Shaping a minibinder against a MarR family regulator

A tyrosine stands midway along the binding site of this target, a MarR family winged helix-turn-helix transcriptional regulator from Alphaproteobacteria. A two-helix binder of 68 residues was modelled across it. Nothing was measured in a lab: structures and outcomes alike were computed.

The target: MKVSKNDLRCLNLLTEQPAKPGYIGAELGLTSGSVTALLDRLEKAGLAKRVRDPHDRRSVIIHPTDHLFEALGPLYAGVAKSIAEIGTSYPPRELALAVKHLSDACTAYEKAVKDSY

The starting binder: MSKEEIFALFELQAMKNTKEMLEEILEVKLKYGSDSEETKKAVKKIIKKYARKAVKSFLKFLELLANN

Co-folded model of the target and the binder:
Amino acid sequence: MKVSKNDLRCLNLLTEQPAKPGYIGAELGLTSGSVTALLDRLEKAGLAKRVRDPHDRRSVIIHPTDHLFEALGPLYAGVAKSIAEIGTSYPPRELALAVKHLSDACTAYEKAVKDSY
Amino acid sequence: MSKEEIFALFELQAMKNTKEMLEEILEVKLKYGSDSEETKKAVKKIIKKYARKAVKSFLKFLELLANN
Repeated sequence: MKVSKNDLRCLNLLTEQPAKPGYIGAELGLTSGSVTALLDRLEKAGLAKRVRDPHDRRSVIIHPTDHLFEALGPLYAGVAKSIAEIGTSYPPRELALAVKHLSDACTAYEKAVKDSY
Repeated sequence: MSKEEIFALFELQAMKNTKEMLEEILEVKLKYGSDSEETKKAVKKIIKKYARKAVKSFLKFLELLANN
């Protein structure tokens, strides 16, 4: 599947929360026909699915699939697991110091980015 | 937005995700004890949560690259 700019925008929206097609269209500035075509592409690729709204069976809610997260899963699951092993290996006092250091680094980096861009 | 800025923002987000993950691990270790079964269960959930956050961060990064 060739992933378009609007495909990525839709996937980002769905990873924050499932949404109705009308909301997707409003957020992305797309016609209802364009939203339908986009959702058909995502569903064919296994990245999103249409689920009937249990409170209004005439409408659907669009959900991201586990396949979306599994396509990158081995890499990011492995990274998260490695970071967790580091965190669990430290006693709380040492872990707190590591967190403080990383927090200070984030603050310094964010300032440098803001001052440069 | 420049590509350099987009990469810098992605790197910053990855650092923040790591910091937040370690914060949550610290919190559960302080609450339940470092070697408890409750901590082990919570850490498994934290791993899944932050693996998914990493995917979300990467998708945002790709979106920014595609739109700039």

Each design was compared with the parent, the best binder so far. Swaps and bare position numbers refer to the binder, and named residues such as that tyrosine, Tyr76, belong to the target unless I say otherwise.

The first design combined S2A, K16R, Y50R and R52I. Positions 16 and 52 had formed salt bridges with Glu110 and Asp66, while 2 and 50 only grazed the target. It was predicted to bind just like the parent, which stayed. Arginine kept the Glu110 bridge and isoleucine lost the Asp66 one, suggesting the latter was dispensable.

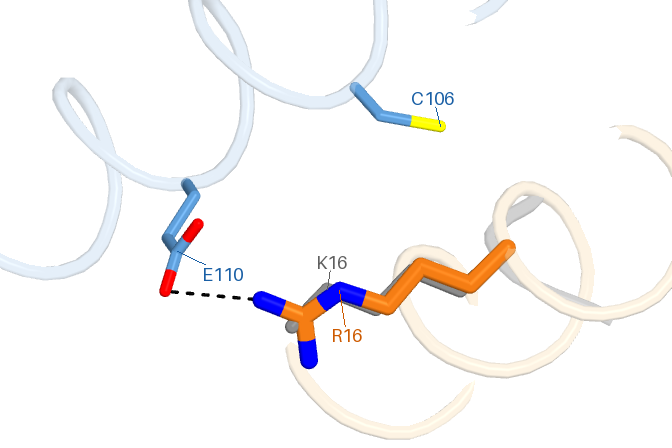
K16R beside Cys106 and Glu110, with the old side chain gray, the new one orange and the target's residues blue. Here and below, any dashes link polar atoms that lie close in one sampled model; the text goes by what most predictions agree on, which may be fewer bonds.

Next came E5H, L12I, M15Q and R52E. Position 5 had touched Tyr117, 12 and 15 had flanked Cys106 and Tyr109, and 52 had bridged to Asp66. Predicted affinity stayed put, and so did the parent. Isoleucine reached Val113, glutamine made little contact and 52 let go, so these patches seemed forgiving.

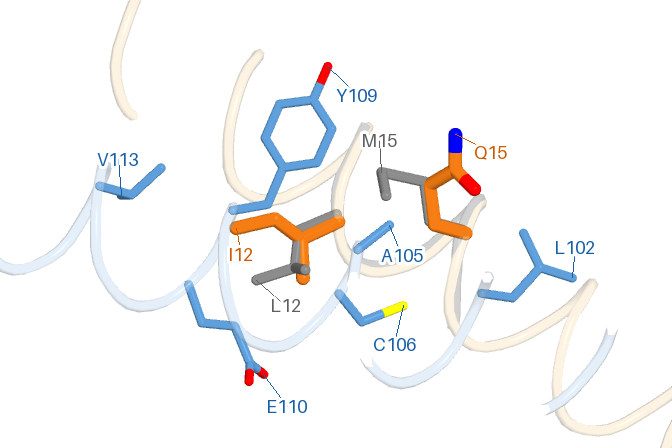
L12I and M15Q near Cys106, Tyr109 and Val113.

Y50E, A54M, L59E and L62N replaced second-helix residues lying near Ala80, Tyr76, Leu68 and Leu8, respectively. The swaps likely left complex formation unaffected, and none was kept. Methionine added Val79 and Ala80, and asparagine hydrogen-bonded to Thr15, perhaps offsetting packing lost elsewhere.

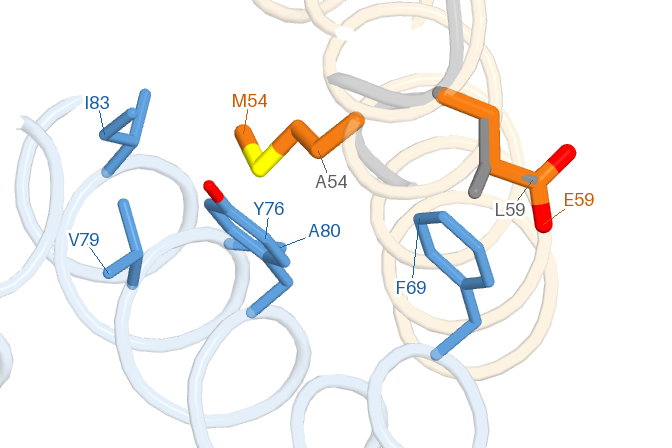
A54M and L59E near Phe69, Tyr76 and Val79, with the old binder laid onto the new pose.

E5K, M21Q and K56M changed residues that had touched Tyr117, the Ala80 to Ala84 patch and Thr15. Once they were introduced, the modelled interaction persisted unaltered, and the parent remained. Glutamine gained a hydrogen bond to the Ala80 backbone while 56 lost one to Thr15, possibly an even trade.

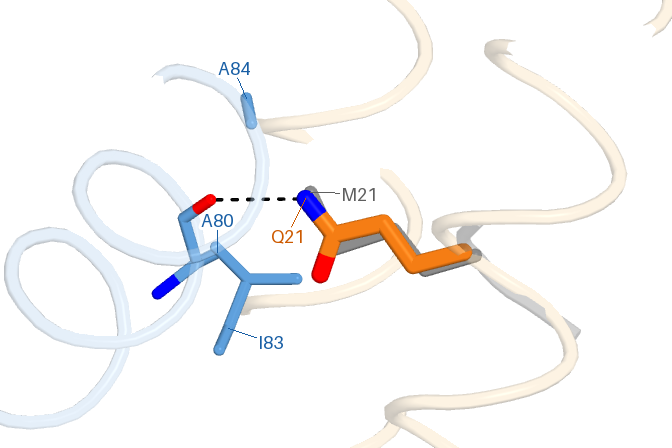
M21Q beside Ala80, Ile83 and Ala84.

Another design joined E5K with A8D, K29R and F58E. Position 8 had brushed Tyr109, 29 had bonded to the backbone around Gly87, and 58 had rested on Leu72 and Tyr76. The predicted complex was tighter, and this became the parent. Aspartate hydrogen-bonded to Tyr117 and glutamate to Tyr76, arginine added packing on Pro92, and the binder's Lys60 found Glu16. Carboxylates pair well with tyrosine hydroxyls, a plausible reason, although no swap was isolated.

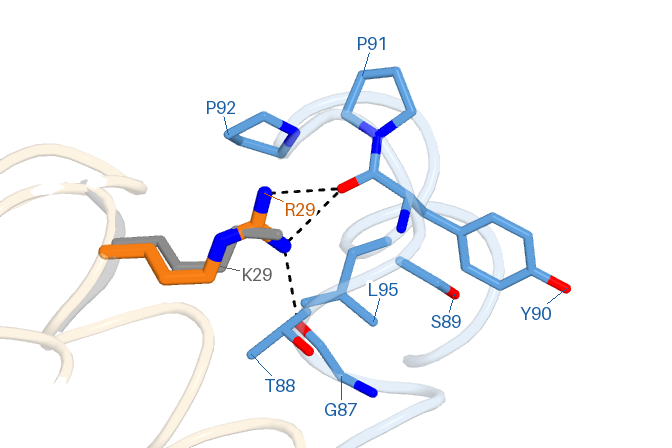
K29R beside Gly87, Thr88, Tyr90 and Pro92.

Then came A14M, where alanine had made no lasting contact, with M21Q and K56M at Ala80 and Thr15. In this variant, the binder's predicted hold was stronger, and it became the parent. Methionine at 14 reached Tyr76, and glutamine again bonded to Ala80. The other two swaps had appeared in a neutral design, which points toward A14M, though the background differed.

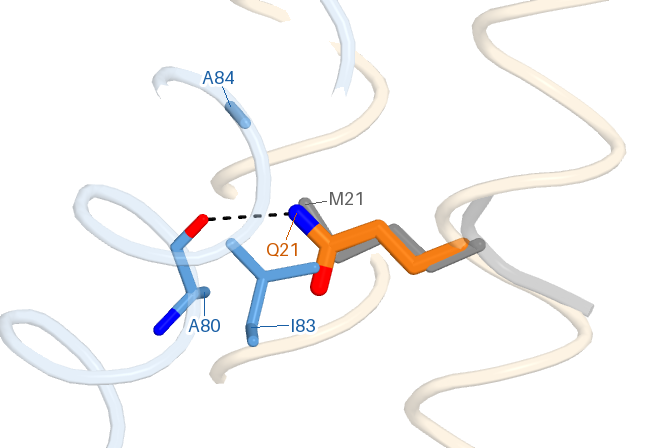
M21Q against Ala80, Ile83 and Ala84.

L26I, L30Y, I47Y and E58I altered two residues by Pro92, one over Ala80, Lys81 and Ala84, and the hydrogen-bond partner of Tyr76. This binder was predicted to bind more loosely and was dropped. Position 26 shifted from Pro92 toward Val99, and isoleucine at 58 could not bond to Tyr76; either may have mattered.

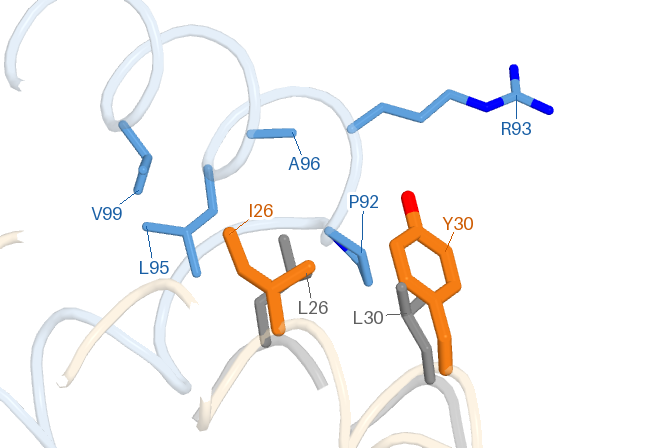
L26I and L30Y near Pro92, Leu95 and Val99.

V43I, A54T and V55T changed residues near Thr88, on Tyr76, and on Phe69 and Leu72. Expected affinity decreased, so the parent stayed. Both threonines kept their neighbours, but the binder's Met14 left Tyr76. Hydroxyls may have suited this oily patch poorly.

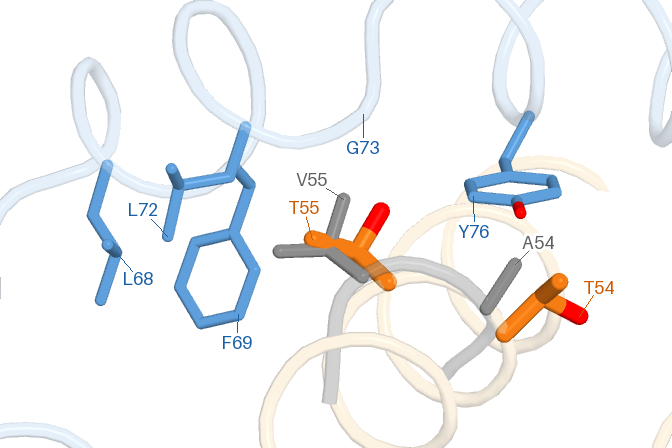
V55T and A54T near Phe69, Leu72 and Tyr76.

In V55I, K60E, L62A and A66R, the old residues had touched Phe69 and Leu72, bonded to Asn12 and Glu16, packed against Leu8, and grazed Lys5, respectively. The set likely disfavored complex formation and was discarded. Isoleucine shifted off Phe69, and the other three had no stable contacts. Glutamate at 60 may have been repelled by Glu16.

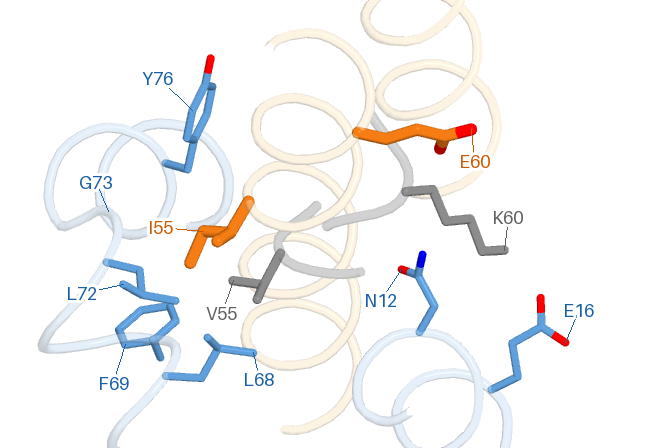
V55I and K60E near Asn12, Glu16, Phe69 and Leu72.

E11L, Q21N, E58I and E63P replaced partners of Tyr109, Ala80, Tyr76 and Asn12. Once they were introduced, the modelled interaction weakened sharply, and the parent stood. Asparagine kept its Ala80 bond, but leucine hardly reached Tyr109, and the bonds from 58 and 63 vanished. Proline may also have distorted the second helix.

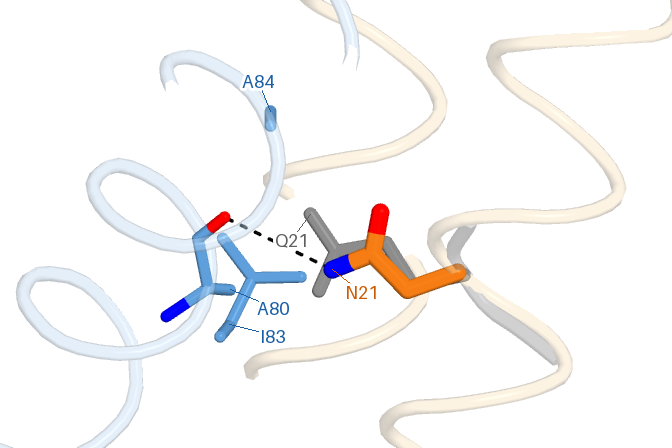
Q21N beside Ala80, Ile83 and Ala84.

E11D, L22K, R29L and E58R changed residues that had met Tyr109, Ile83 and Leu95, the Gly87 and Tyr90 backbone, and Tyr76. The predicted complex was far weaker, and the design was rejected. No reliable binding arrangement emerged, so the new contacts were unknown. Placing lysine in a hydrophobic groove is one possible cause.

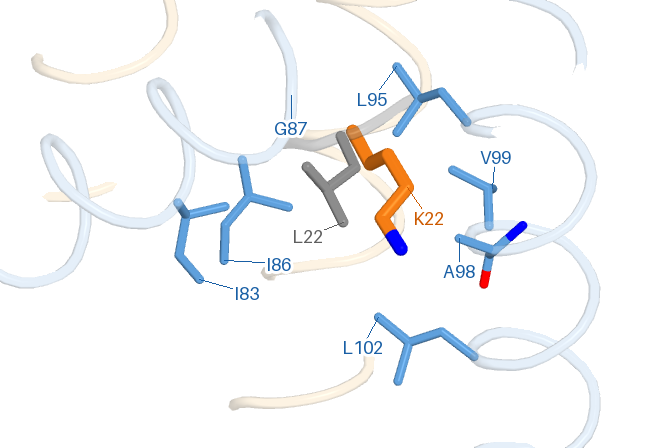
L22K near Ile83, Leu95 and Leu102, with the variant laid onto the earlier design's pose.

E4K, K5E, D8R and Q13L followed. Positions 4 and 5 had lain by Tyr117, 8 had hydrogen-bonded to Tyr109 and Tyr117, and 13 had no regular partner. The binder's computed hold was weaker, so the parent remained. Arginine at 8 made neither bond, the most visible explanation.

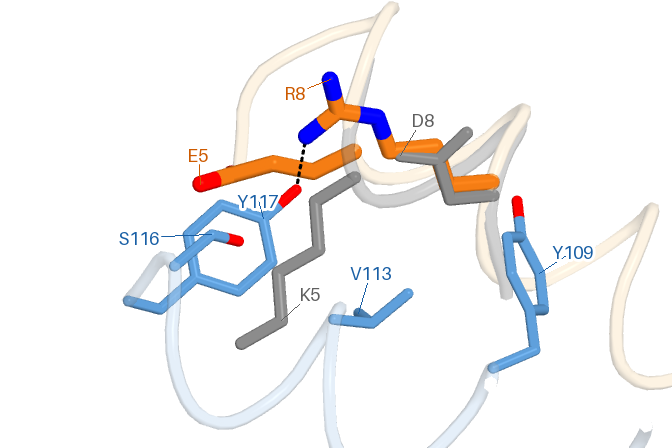
D8R and K5E near Tyr109, Ser116 and Tyr117.

F10Y, V55E, M56F and K60R replaced residues at Tyr76, Phe69 and Leu72, Thr15, and Asn12 and Glu16. This binder was predicted to bind more loosely and was set aside. Tyrosine gained a hydrogen bond to Tyr76, but 55 put a charge among nonpolar neighbours, and arginine lost both bonds at 60. Positive charge alone was apparently insufficient there.

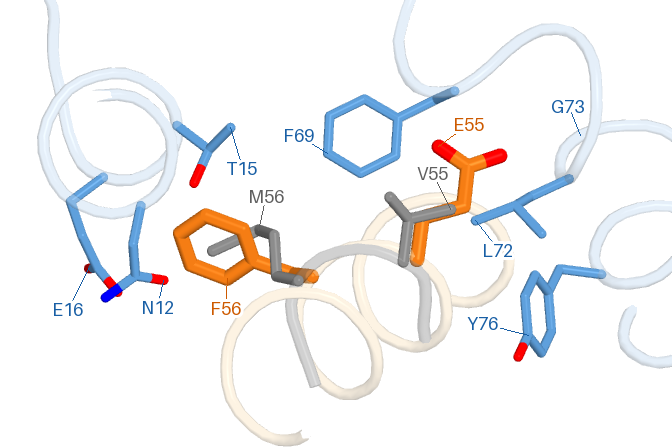
V55E and M56F near Thr15, Glu16, Phe69 and Tyr76.

Among F7Y, K16I and E27K, only 16 had held a steady partner, Glu110. Expected affinity stayed put, and the parent was retained. Isoleucine traded the salt bridge for packing on Cys106, so that bridge seemed replaceable.

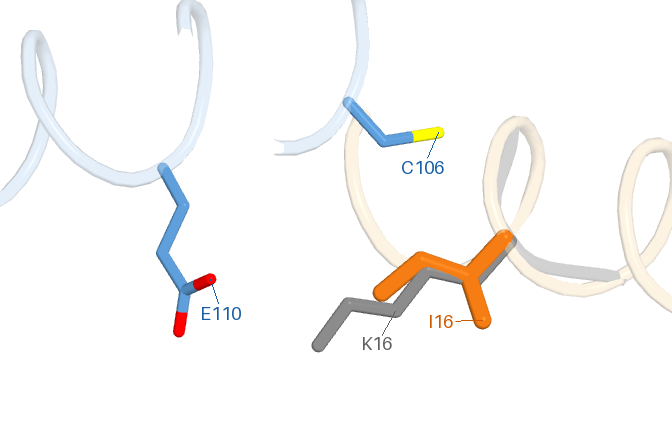
K16I beside Cys106 and Glu110.

S2F, K5I, L26W and V55L changed two residues by Tyr117, one on Pro92, Leu95 and Ala96, and one on Phe69 and Leu72. They likely disfavored complex formation strongly, and none was kept. Most contacts survived, and tryptophan even bonded to the Pro92 backbone, so the contacts did not explain the drop.

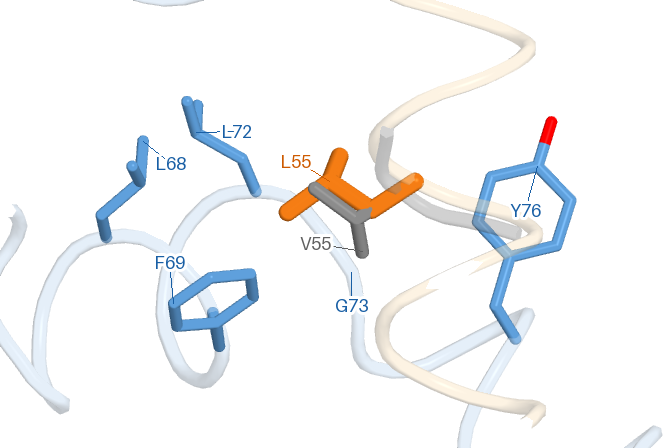
V55L near Phe69, Leu72 and Tyr76.

With E4L, Y50K, M56E and K60G, the old residues had skimmed Tyr117 and Ala80, touched Thr15, and bonded to Asn12 and Glu16. The modelled interaction weakened, and the parent stayed. Glycine lost both bonds, and the neighbouring 59 lost its own to Asn12, perhaps because glycine loosens helices.

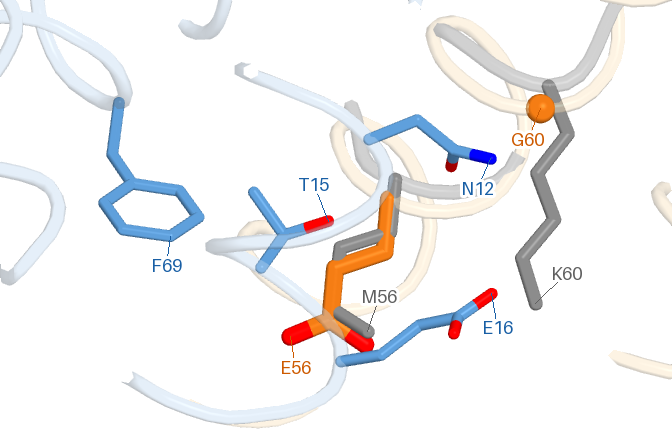
M56E and K60G near Asn12, Thr15 and Glu16.

E11T, L12F, L26V and L59I replaced residues on Tyr109, around Cys106, on Pro92 and Leu95, and at Asn12 and Leu72. The predicted complex was much weaker, and the design was dropped. Threonine left Tyr109, valine left Pro92, and isoleucine gave up the Asn12 bond and Leu72. These losses may have added up.

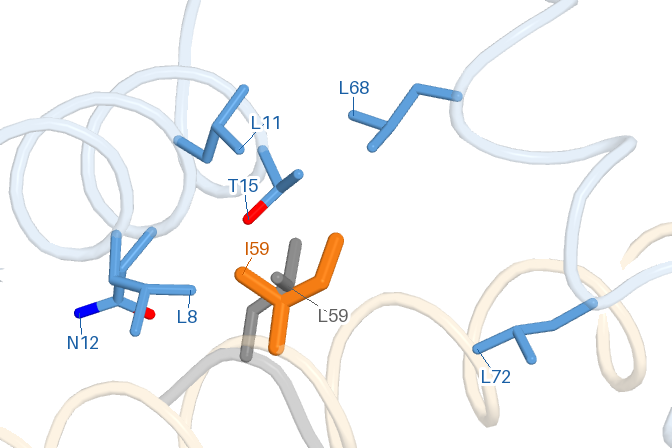
L59I near Leu11, Asn12, Leu68 and Leu72.

The best design overall therefore carried E5K, A8D, A14M, M21Q, K29R, K56M and F58E, and its interface was predicted with confidence.

Its sequence: MSKEKIFDLFELQMMKNTKEQLEEILEVRLKYGSDSEETKKAVKKIIKKYARKAVMSELKFLELLANN

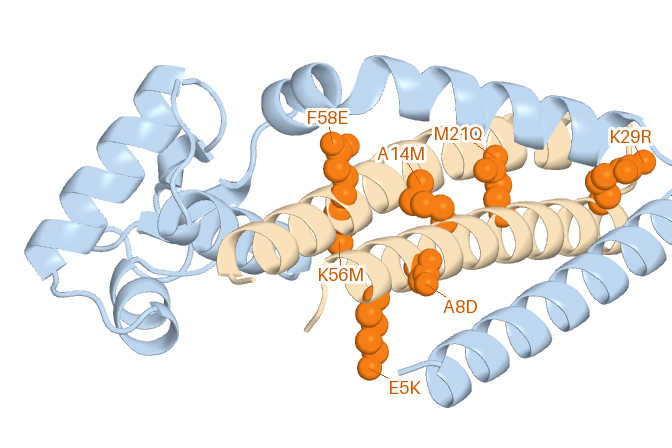
The final complex, target pale blue and binder pale orange, with side chains that differ from the start as orange spheres.

So what did this target want? Because swaps came in groups, each preference is an inference. The predictions favored a hydrophobic core: leucines at 22 and 26 against Ile83, Leu95 and Pro92, valine at 55 on Phe69 and Leu72, and methionine at 14 on Tyr76. Around it they favored acids facing tyrosines, at 8 for Tyr109 and Tyr117, at 11 for Tyr109 and at 58 for Tyr76. Arginine at 29 met the backbone near Gly87, and lysine at 60 held Asn12 and Glu16.

The salt bridges from 16 and 52 looked optional. The predictions argued against charges at 22 or 55, proline or glycine in the second helix, and even modest changes at 11, 26, 55 or 60, since every design that altered one of those four fared worse.